# Fitting a minibinder to a bacterial cyclic nucleotide-binding protein

The starting design is a 92-residue helical minibinder that lays helices 1 and 5 against a largely helical face of its target, a bacterial cyclic nucleotide-binding domain-containing protein.

Target sequence: MIKAGVLKDLDVFRAFSDVQLEGLSKIIKKRTFEKGALVYKRSYRADRIYLVTKGLVGLDKLEPGEKIGISVEHREKGELFGTACFMKPQEYTLTAVCQKDTEVVAIDADKLGELCKDDPDLGYKFMKEVAQIYFERYKAAKRQIHEMVRTPTVITALSG

Starting binder: NKKLLKLKKIILSKLMQFIIYFMKKYFSPYAKASKESRKKLIKLFKKVINSSEKSAKKNEKELRDFIKKNLDGIDVFADLLMDLVKEFDKNQ

Modelled complex:
């Protein structure tokens, strides 16, 4: 069982009240994975958002059935992933691959929604954390574009 | 820079879709709103995202006025969208 105290220590939940963390702790499930295991697959129904509590997750554009993918993002302790459960279509857009032995907590999107209906402030705080993920994605992609312009050899390789 | 502008537009559109989906599923004031009000809000969000330097202030005011009259309680989501737009503009 995951205790609210474990959640409280994570930066993503810094602004959450003790009551809100207690509510979340009742709906989360702990999951453990060995290196190489998949948390979820691209194109599958997205019904959960995840948080890394230990280890490292790579997010790859690997299609179901493909052997090798290139990680486009990584998630470390304290970071959320699987936000496609809040999107249309409600399908994961990347495959989540454990890069080492990993622990996560899983939050069912429907159960989270029931909590948010009773506590709109919880919904706002959670949305703010998810929006920050997308802003960080923008900043990372911006750096990649700037690095390609500054490194002509890399740009040529990507063009080929 | 065309690549950066395209990237900004894509990410802001995804954030708008996320905010709208989240509000519809999890936030009663939006979920209980009329179909017409929800369509108008989406249109106003799009206007804000696509604002020029000259139109940004007008489009923000139009959005906030509409929310105040028709969808009281979702101001925080407009604040989030506006904060994100401002952050993208700083990082051009």
């Amino acid at each position: 069982m995951i205790k609210a105290g474990v959640l409280k220590d994570l930066d993503v939940f810094r602004a959450f009240s003790d009551v809100q963390l207690e509510g979340l702790s009742k709906i989360i499930k702990k999951r453990t994975f060995e290196k190489g295991a998949l948390v979820y697959k691209r194109s599958y129904r997205a019904d959960r958002i995840y948080l890394v509590t230990k280890g490292l997750v790579g997010l790859d554009k690997l299609e179901p059935g493909e052997k090798i993918g290139i990680s486009v993002e990584h998630r470390e302790k304290g970071e959320l992933f699987g936000t496609a459960c809040f999107m249309k279509p409600q399908e994961y857009t990347l495959t989540a691959v454990c890069q080492k032995d990993t622990e996560v907590v899983a939050i069912d999107a429907d159960k989270l929604g029931e909590l948010c209906k009773d506590d709109p402030d919880l919904g706002y705080k959670f949305m703010k954390e998810v929006a920050q993920i997308y802003f960080e994605r923008y900043k990372a992609a911006k750096r990649q574009i700037h690095e390609m312009v500054r490194t002509p050899t890399v740009i040529t390789a990507l063009s080929g | 820079n065309k690549k950066l502008l395209k990237l900004k537009k894509i990410i802001l559109s995804k954030l708008m879709q996320f905010i709208i989906y989240f509000m519809k599923k999890y936030f009663s004031p939006y979920a209980k709103a009329s179909k017409e009000s929800r369509k108008k809000l989406i249109k106003l969000f799009k206007k804000v995202i696509n604002s020029s330097e000259k139109s940004a202030k007008k489009n923000e005011k139009e959005l906030r006025d509409f929310i105040k009259k028709n969808l009281d309680g979702i101001d925080v989501f407009a604040d989030l969208l506006m904060d994100l737009v401002k952050e993208f503009d700083k990082n051009q």

Helix 1 runs from the target's Ile145 past Tyr138, Tyr134 and Met127 to Phe86. Helix 5 lies alongside, covering the target's Tyr124, Met127 and Phe135. All structures and outcomes here come from computer models, and none has been checked by experiment.

## 1. K8V and F22L

The binder's Lys8 only grazes target Tyr138, while Phe22 rests against target Phe86, Gly123 and Met127. Can smaller, branched side chains stand in?

Predicted binding is sharply reduced, and the model cannot place the binder reliably. Losing the Phe22 ring may leave a gap, but there are no trustworthy contacts to confirm this.

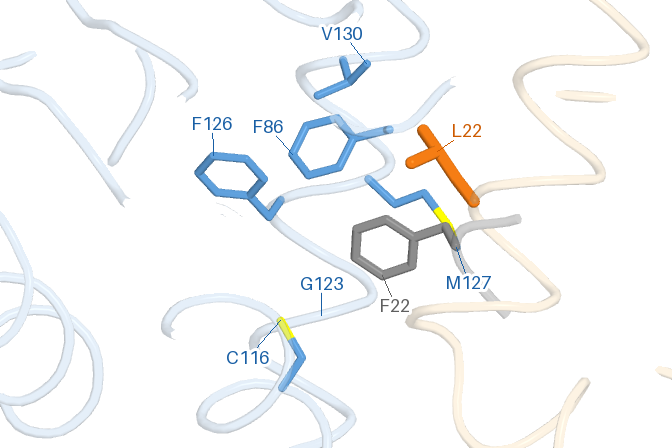
F22L near target Phe86, Gly123 and Met127, with the old side chain gray, the new one orange and target residues blue. Only one of the repeated predictions is pictured each time, with dashes for its possible hydrogen bonds; the text follows the consensus of the predictions, so the two can differ.

## 2. V76R and N91Y

Binder Val76 touches target Tyr124, and Asn91 makes a backbone hydrogen bond to target Lys142. What do larger side chains bring?

Predicted binding is improved, and this design becomes the current lead. Arg76 keeps the Tyr124 contact and forms a salt bridge with target Asp121. Tyr91 retains the backbone bond and settles against the target's Phe135, Tyr138, Lys139 and Lys142. Either the charge pairing or the added buried surface could account for the gain.

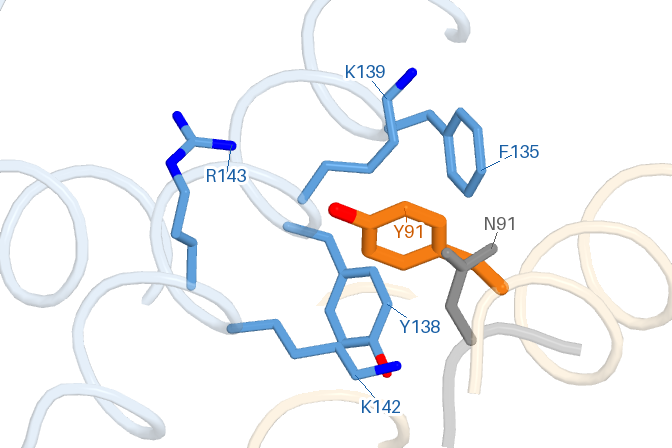
N91Y beside target Phe135, Tyr138, Lys139 and Lys142.

## 3. L80A and F88V

Binder Leu80 lies on target Met127 and Lys128, and Phe88 on target Phe135 and Tyr138. What happens when both shrink?

This design is far inferior by the score. Ala80 touches target Tyr124 and Met127 but misses Lys128, while Val88 keeps the same aromatic partners. Less nonpolar surface is probably buried, though the two swaps cannot be separated.

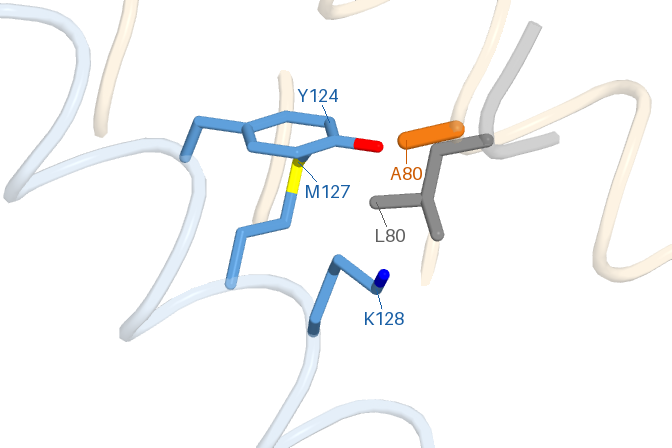
L80A with target Tyr124, Met127 and Lys128.

## 4. I11L and E87K

Binder Ile11 sits against target Tyr134 and Tyr138, and Glu87 against target Phe135. How do a shifted branch and a reversed charge fare?

Predicted binding is greatly improved, so both swaps enter the current lead. Leu11 also reaches target Arg137, and Lys87 hydrogen-bonds to target Gln132 while staying on Phe135. Contacts shift elsewhere too, with binder Lys14 now meeting target Met87 and Tyr134. Leucine favors helices, and lysine may suit this lysine- and arginine-rich face by reaching its neutral glutamine; either could contribute.

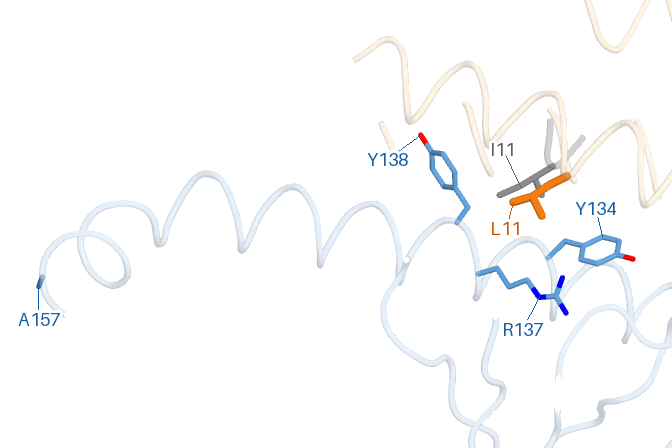
I11L among target Tyr134, Arg137 and Tyr138.

## 5. K25R and F77L

In the current lead, Lys25 just brushes target Asp110 and Lys117, and Phe77 covers target Tyr124 and Met127. Does it suffice to keep one basic and the other hydrophobic?

No: predicted binding is heavily reduced. Arg25 finds no lasting partner, and Leu77 touches Met127 but loses Tyr124. A flat ring may span those residues better than leucine can.

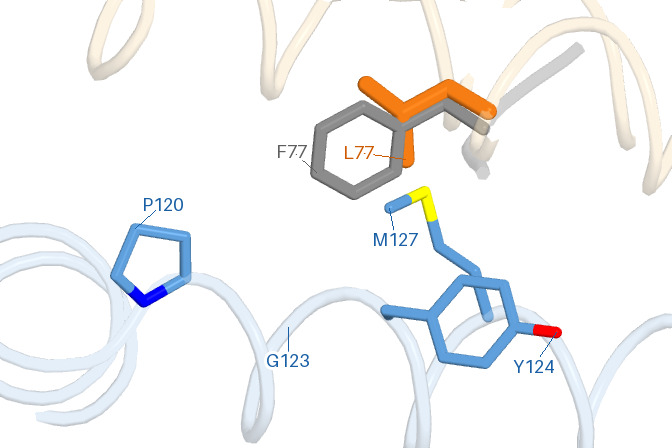
F77L near target Tyr124 and Met127.

## 6. F18Y and F77I

Binder Phe18 nestles among the target's Thr83, Phe86, Met87, Met127 and Val130, while Phe77 bridges target Tyr124 and Met127. What follows from a hydroxyl on the first and a branched chain at the second?

The result is much inferior by the score. Tyr18 hydrogen-bonds to the Met127 backbone but leaves Thr83, and Ile77 loses Tyr124. Binder Leu11 and Lys14 also part from target Tyr134. The new bond may not repay the burial of a polar group, and position 77 again lacks its ring.

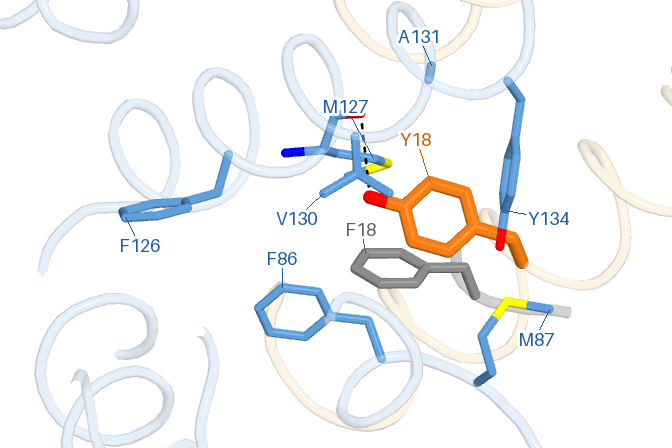
F18Y surrounded by target Phe86, Met87, Met127 and Val130.

## 7. K14H and R76Y

Binder Lys14 leans on target Met87 and Tyr134; Arg76 pairs with target Asp121 and touches Tyr124. Can rings replace these long, charged chains?

Predicted binding is reduced. His14 keeps the same neighbors, and Tyr76 stays on Tyr124 without the salt bridge. That missing charge pair is a plausible cause, although binder Phe22 and Tyr26 also slip off target Phe86.

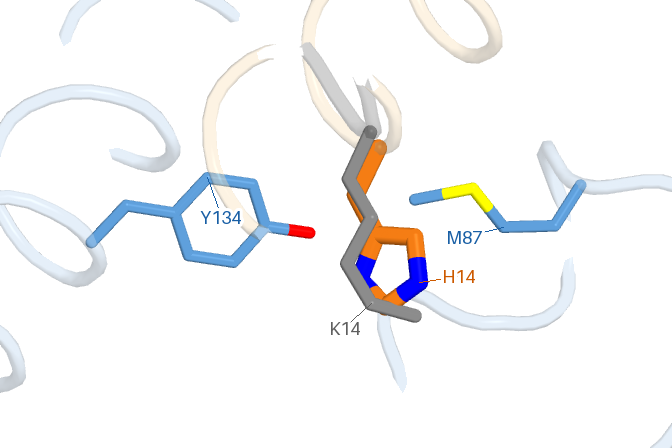
K14H next to target Met87 and Tyr134.

## 8. F22Y and L84E

Binder Phe22 contacts the target's Phe86, Cys116, Gly123 and Met127, and Leu84 contacts target Phe135. How does the interface take more polarity at both sites?

Predicted binding is essentially unchanged, and the current lead stays. Tyr22 gives up Phe86 but hydrogen-bonds to the backbone of Cys116, while Glu84 meets target Ala131 instead of Phe135. Position 22 seems able to carry a hydroxyl, unless opposing effects cancel.

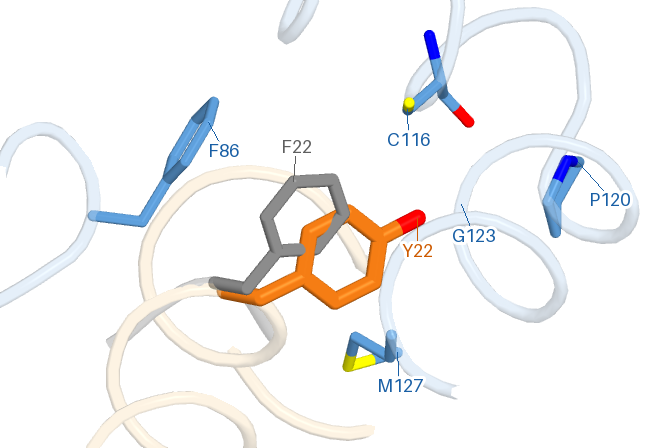
F22Y near target Phe86, Cys116, Gly123 and Met127.

## 9. R76L and L80F

Binder Arg76 engages target Asp121 and Tyr124, with Leu80 nearby on target Tyr124, Met127 and Lys128. What does a more hydrophobic helix 5 do?

It leaves predicted binding strongly reduced. Leu76 has no persistent contact, and Phe80 trades Tyr124 for target Ala131. Binder Leu11 and Lys14 lose target Tyr134 as well. The broken salt bridge may matter, and the bulkier ring may disturb how the helices sit.

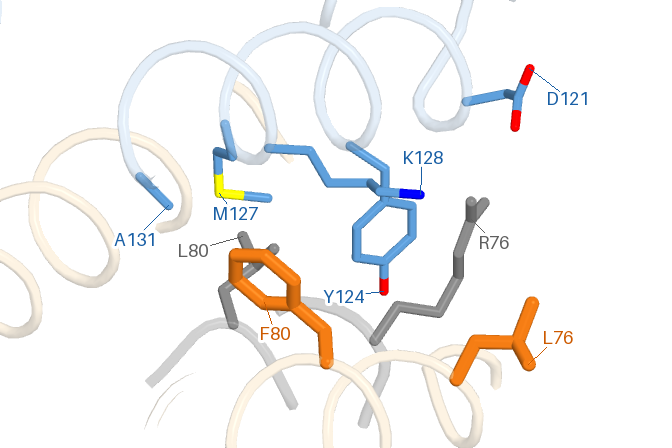
L80F and R76L with target Asp121, Tyr124, Met127, Lys128 and Ala131.

## 10. F88V and Q92D

Binder Phe88 rests on target Phe135 and Tyr138, and the terminal Gln92 makes a backbone hydrogen bond to target Lys142. What comes of pairing valine with an acidic tail?

By the score, this design is level with the current lead, and neither swap is kept. Val88 retains both aromatic neighbors, while Asp92 hydrogen-bonds to Tyr138 and forms a salt bridge with Lys142. Either these bonds offset the smaller side chain, or valine is tolerated and L80A was the larger problem in design 3.

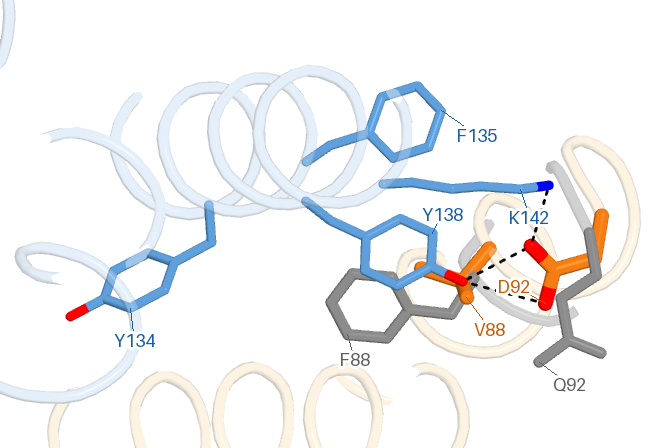
F88V and Q92D beside target Phe135, Tyr138 and Lys142.

## 11. F18Y and K87E

Binder Phe18 fills the patch around target Thr83, Phe86 and Met127, and Lys87 bonds to target Gln132. How does tyrosine do when position 87 returns to glutamate?

Predicted binding is again much reduced. Tyr18 loses Thr83, this time with no hydrogen bond in return, and Glu87 keeps target Phe135 but drops Gln132. Both designs carrying Tyr18 loosen helix 1 from target Tyr134, which suggests a poor fit, though the lost Gln132 bond may also count.

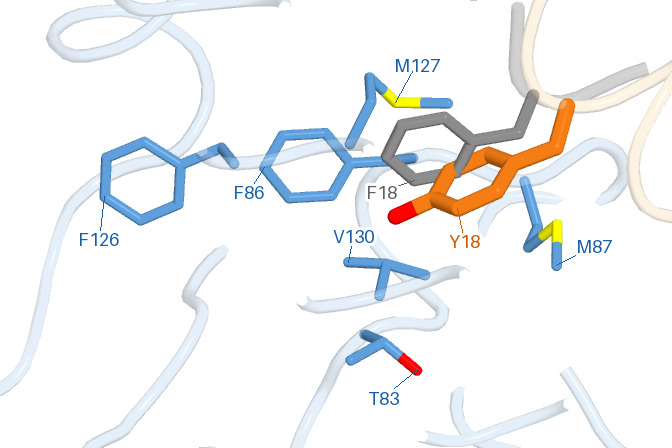
F18Y amid target Thr83, Phe86, Met87, Met127 and Val130.

## 12. F77D and Q92M

Binder Phe77 lies across target Tyr124 and Met127, and the backbone of Gln92 bonds to target Lys142. What if the first becomes acidic and the second nonpolar?

The design is far inferior by the score, and no dependable bound arrangement emerges. Aspartate would put a charge against a greasy surface, making it the likelier cause, but the model offers no contacts to check.

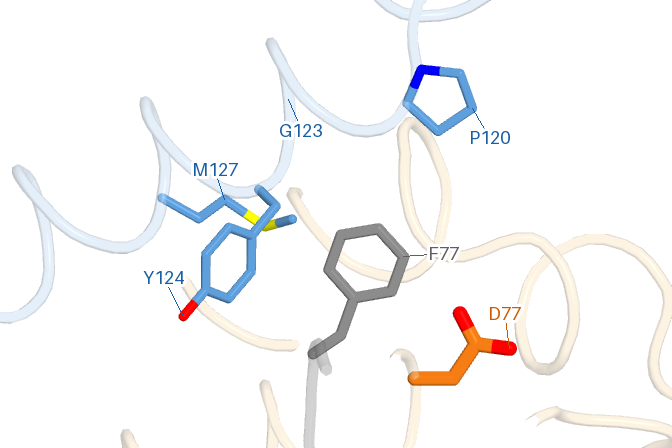
F77D overlaid on the earlier design's pose, near target Tyr124 and Met127.

## 13. K14A and Y26E

Binder Lys14 touches target Met87 and Tyr134, while Tyr26 lies over target Phe86, Gly113 and Lys117. Can alanine and an acid take their places?

Predicted binding is reduced by a wide margin. Ala14 keeps its neighbors, but Glu26 moves to target Cys116 and Pro120, and binder Phe27 loses Pro120. Without the ring at position 26, this end of helix 1 probably sits less well; the shorter Ala14 may add to the cost.

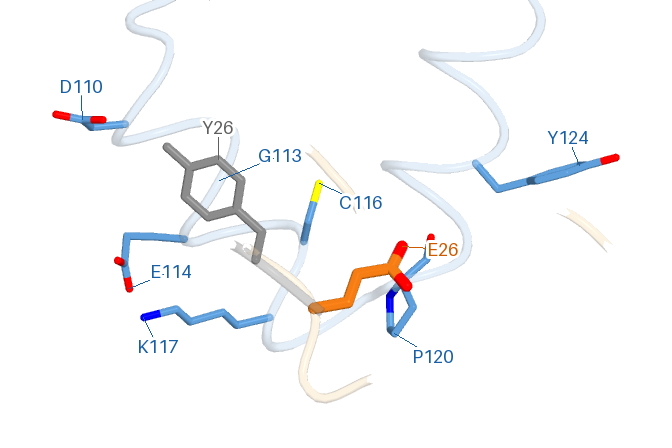
Y26E near target Gly113, Cys116, Lys117 and Pro120.

## 14. Y26F and F27Y

Binder Tyr26 covers target Phe86, Gly113 and Lys117, and Phe27 touches target Pro120. Does it matter which carries the hydroxyl?

Apparently little: predicted binding is about unchanged, and the current lead stands. Both new rings keep their predecessors' partners, suggesting that the aromatic surface does most of the work.

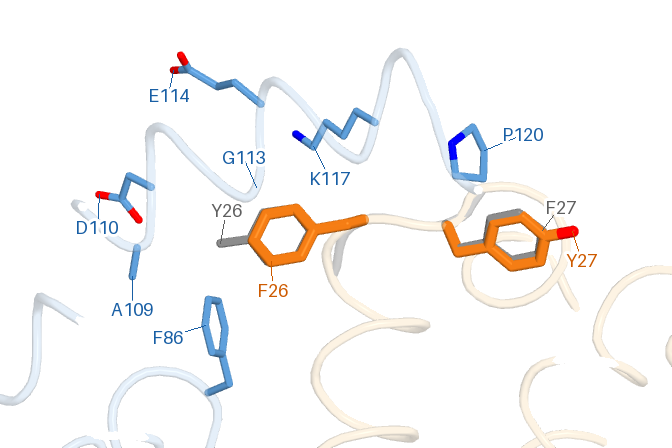
Y26F and F27Y with target Phe86, Gly113, Lys117 and Pro120.

## 15. L4F and I19M

Binder Leu4 meets target Tyr138, Lys142 and Ile145, and Ile19 meets target Met127. How do a ring and a flexible chain compare?

This design is superior by the score and takes over as the current lead. Phe4 keeps Lys142 and Ile145 but leaves Tyr138, and Met19 stays on Met127. Those contacts alone do not explain the gain. A subtle reseating might, since binder Leu7, Phe22 and Phe77 now reach target Ala141, Phe126 and Gly123, respectively.

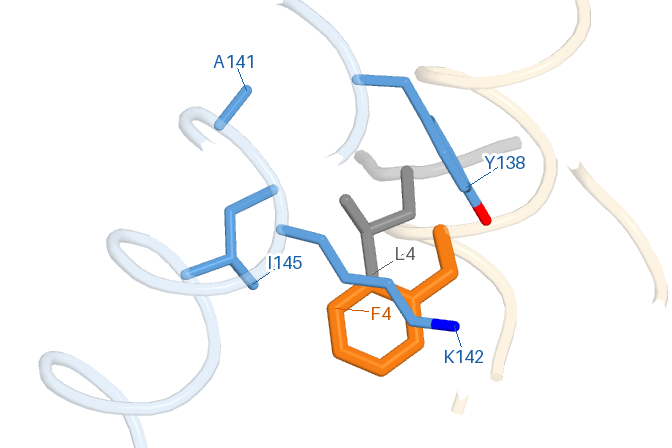
L4F beside target Tyr138, Lys142 and Ile145.

## 16. K25G and F88M

In the current lead, Lys25 forms a salt bridge with target Asp110, and Phe88 sits among target Tyr134, Phe135 and Tyr138. What is the effect of glycine and methionine here?

Predicted binding is reduced. Gly25 merely skims target Lys117, and Met88 retains only Tyr138. The lost salt bridge, glycine's tendency to loosen helices and the thinner contact with the aromatic cluster could each contribute.

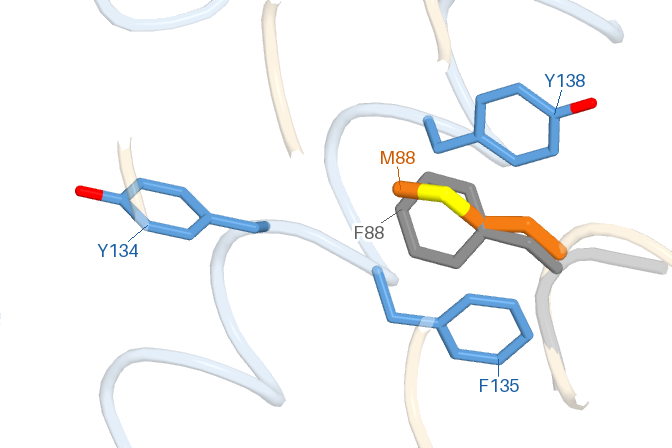
F88M near target Tyr134, Phe135 and Tyr138.

## 17. F4D and Q92K

Binder Phe4 lies against target Lys142 and Ile145, while Gln92 now only brushes Lys142. What does a charge near each end of the binder do?

The design is inferior by the score. Asp4 stays by Lys142 and hydrogen-bonds to target His146 but abandons Ile145; Lys92 remains marginal. The polar bond probably fails to replace the hydrophobic contact.

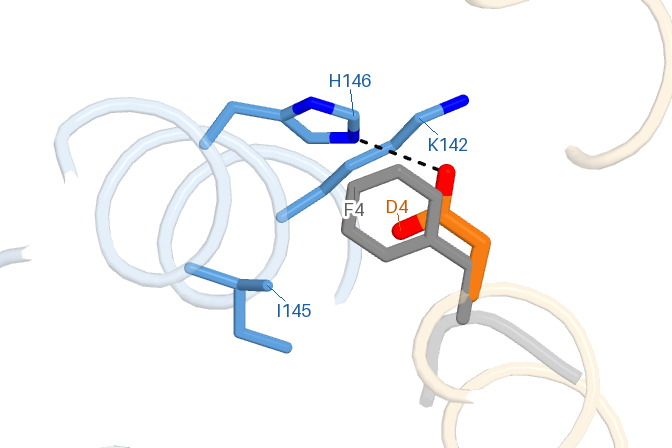
F4D with target Lys142, Ile145 and His146.

## 18. K3Y and Q92R

Binder Lys3 touches target Ile145, and Gln92 grazes target Lys142. Do larger side chains make a difference at these edges?

Predicted binding is effectively unchanged, so neither swap is adopted. Tyr3 makes no sustained contact, and Arg92 only skirts target Lys142 and His146. Both probably face mostly solvent.

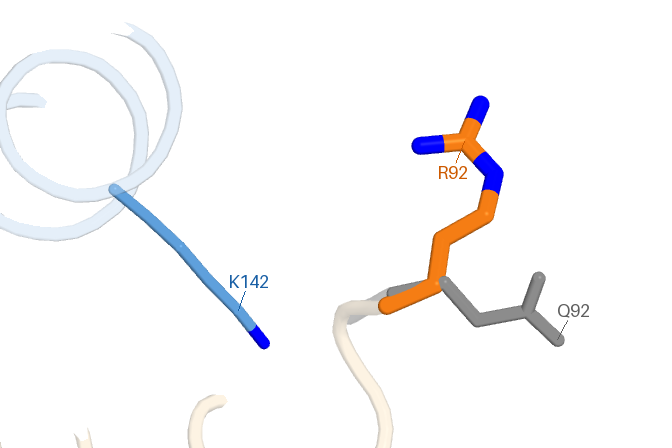
Q92R near target Lys142.

## What this target wants

The best design overall is number 15, carrying L4F, I11L, I19M, V76R, E87K and N91Y. Its modelled interface is confident, and its predicted binding is greatly improved over the start.

Final binder: NKKFLKLKKILLSKLMQFMIYFMKKYFSPYAKASKESRKKLIKLFKKVINSSEKSAKKNEKELRDFIKKNLDGIDRFADLLMDLVKKFDKYQ

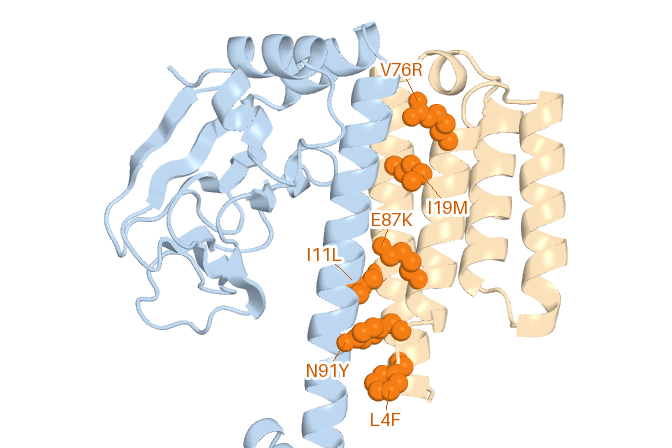
The final complex, with the target pale blue, the binder pale orange and side chains that differ from the start as orange spheres.

Because the swaps came in pairs, preferences at single positions are inferences. The predictions favor a hydrophobic core around the target's Phe86, Tyr124 and Met127, built from the binder's Phe18, Met19, Phe77 and Leu80, with aromatic rings at 22 and 26. Toward the target's Tyr134, Phe135, Tyr138 and Ile145, they favor the binder's Phe4, Leu11, Phe88 and Tyr91, although valine at 88 holds level when paired with Asp92.

Around this core, the predictions favor long, basic binder side chains with specific partners: Arg76 for target Asp121, Lys87 for target Gln132 and, more tentatively, Lys25 for target Asp110. Binder positions 3, 27, 84 and 92 appear more forgiving.

They argue against replacing the binder's rings at 22, 26 or 77 with nonaromatic side chains, adding a hydroxyl at 18, resizing Leu80, removing the charge at 76, or putting acids at 4, 26 or 77.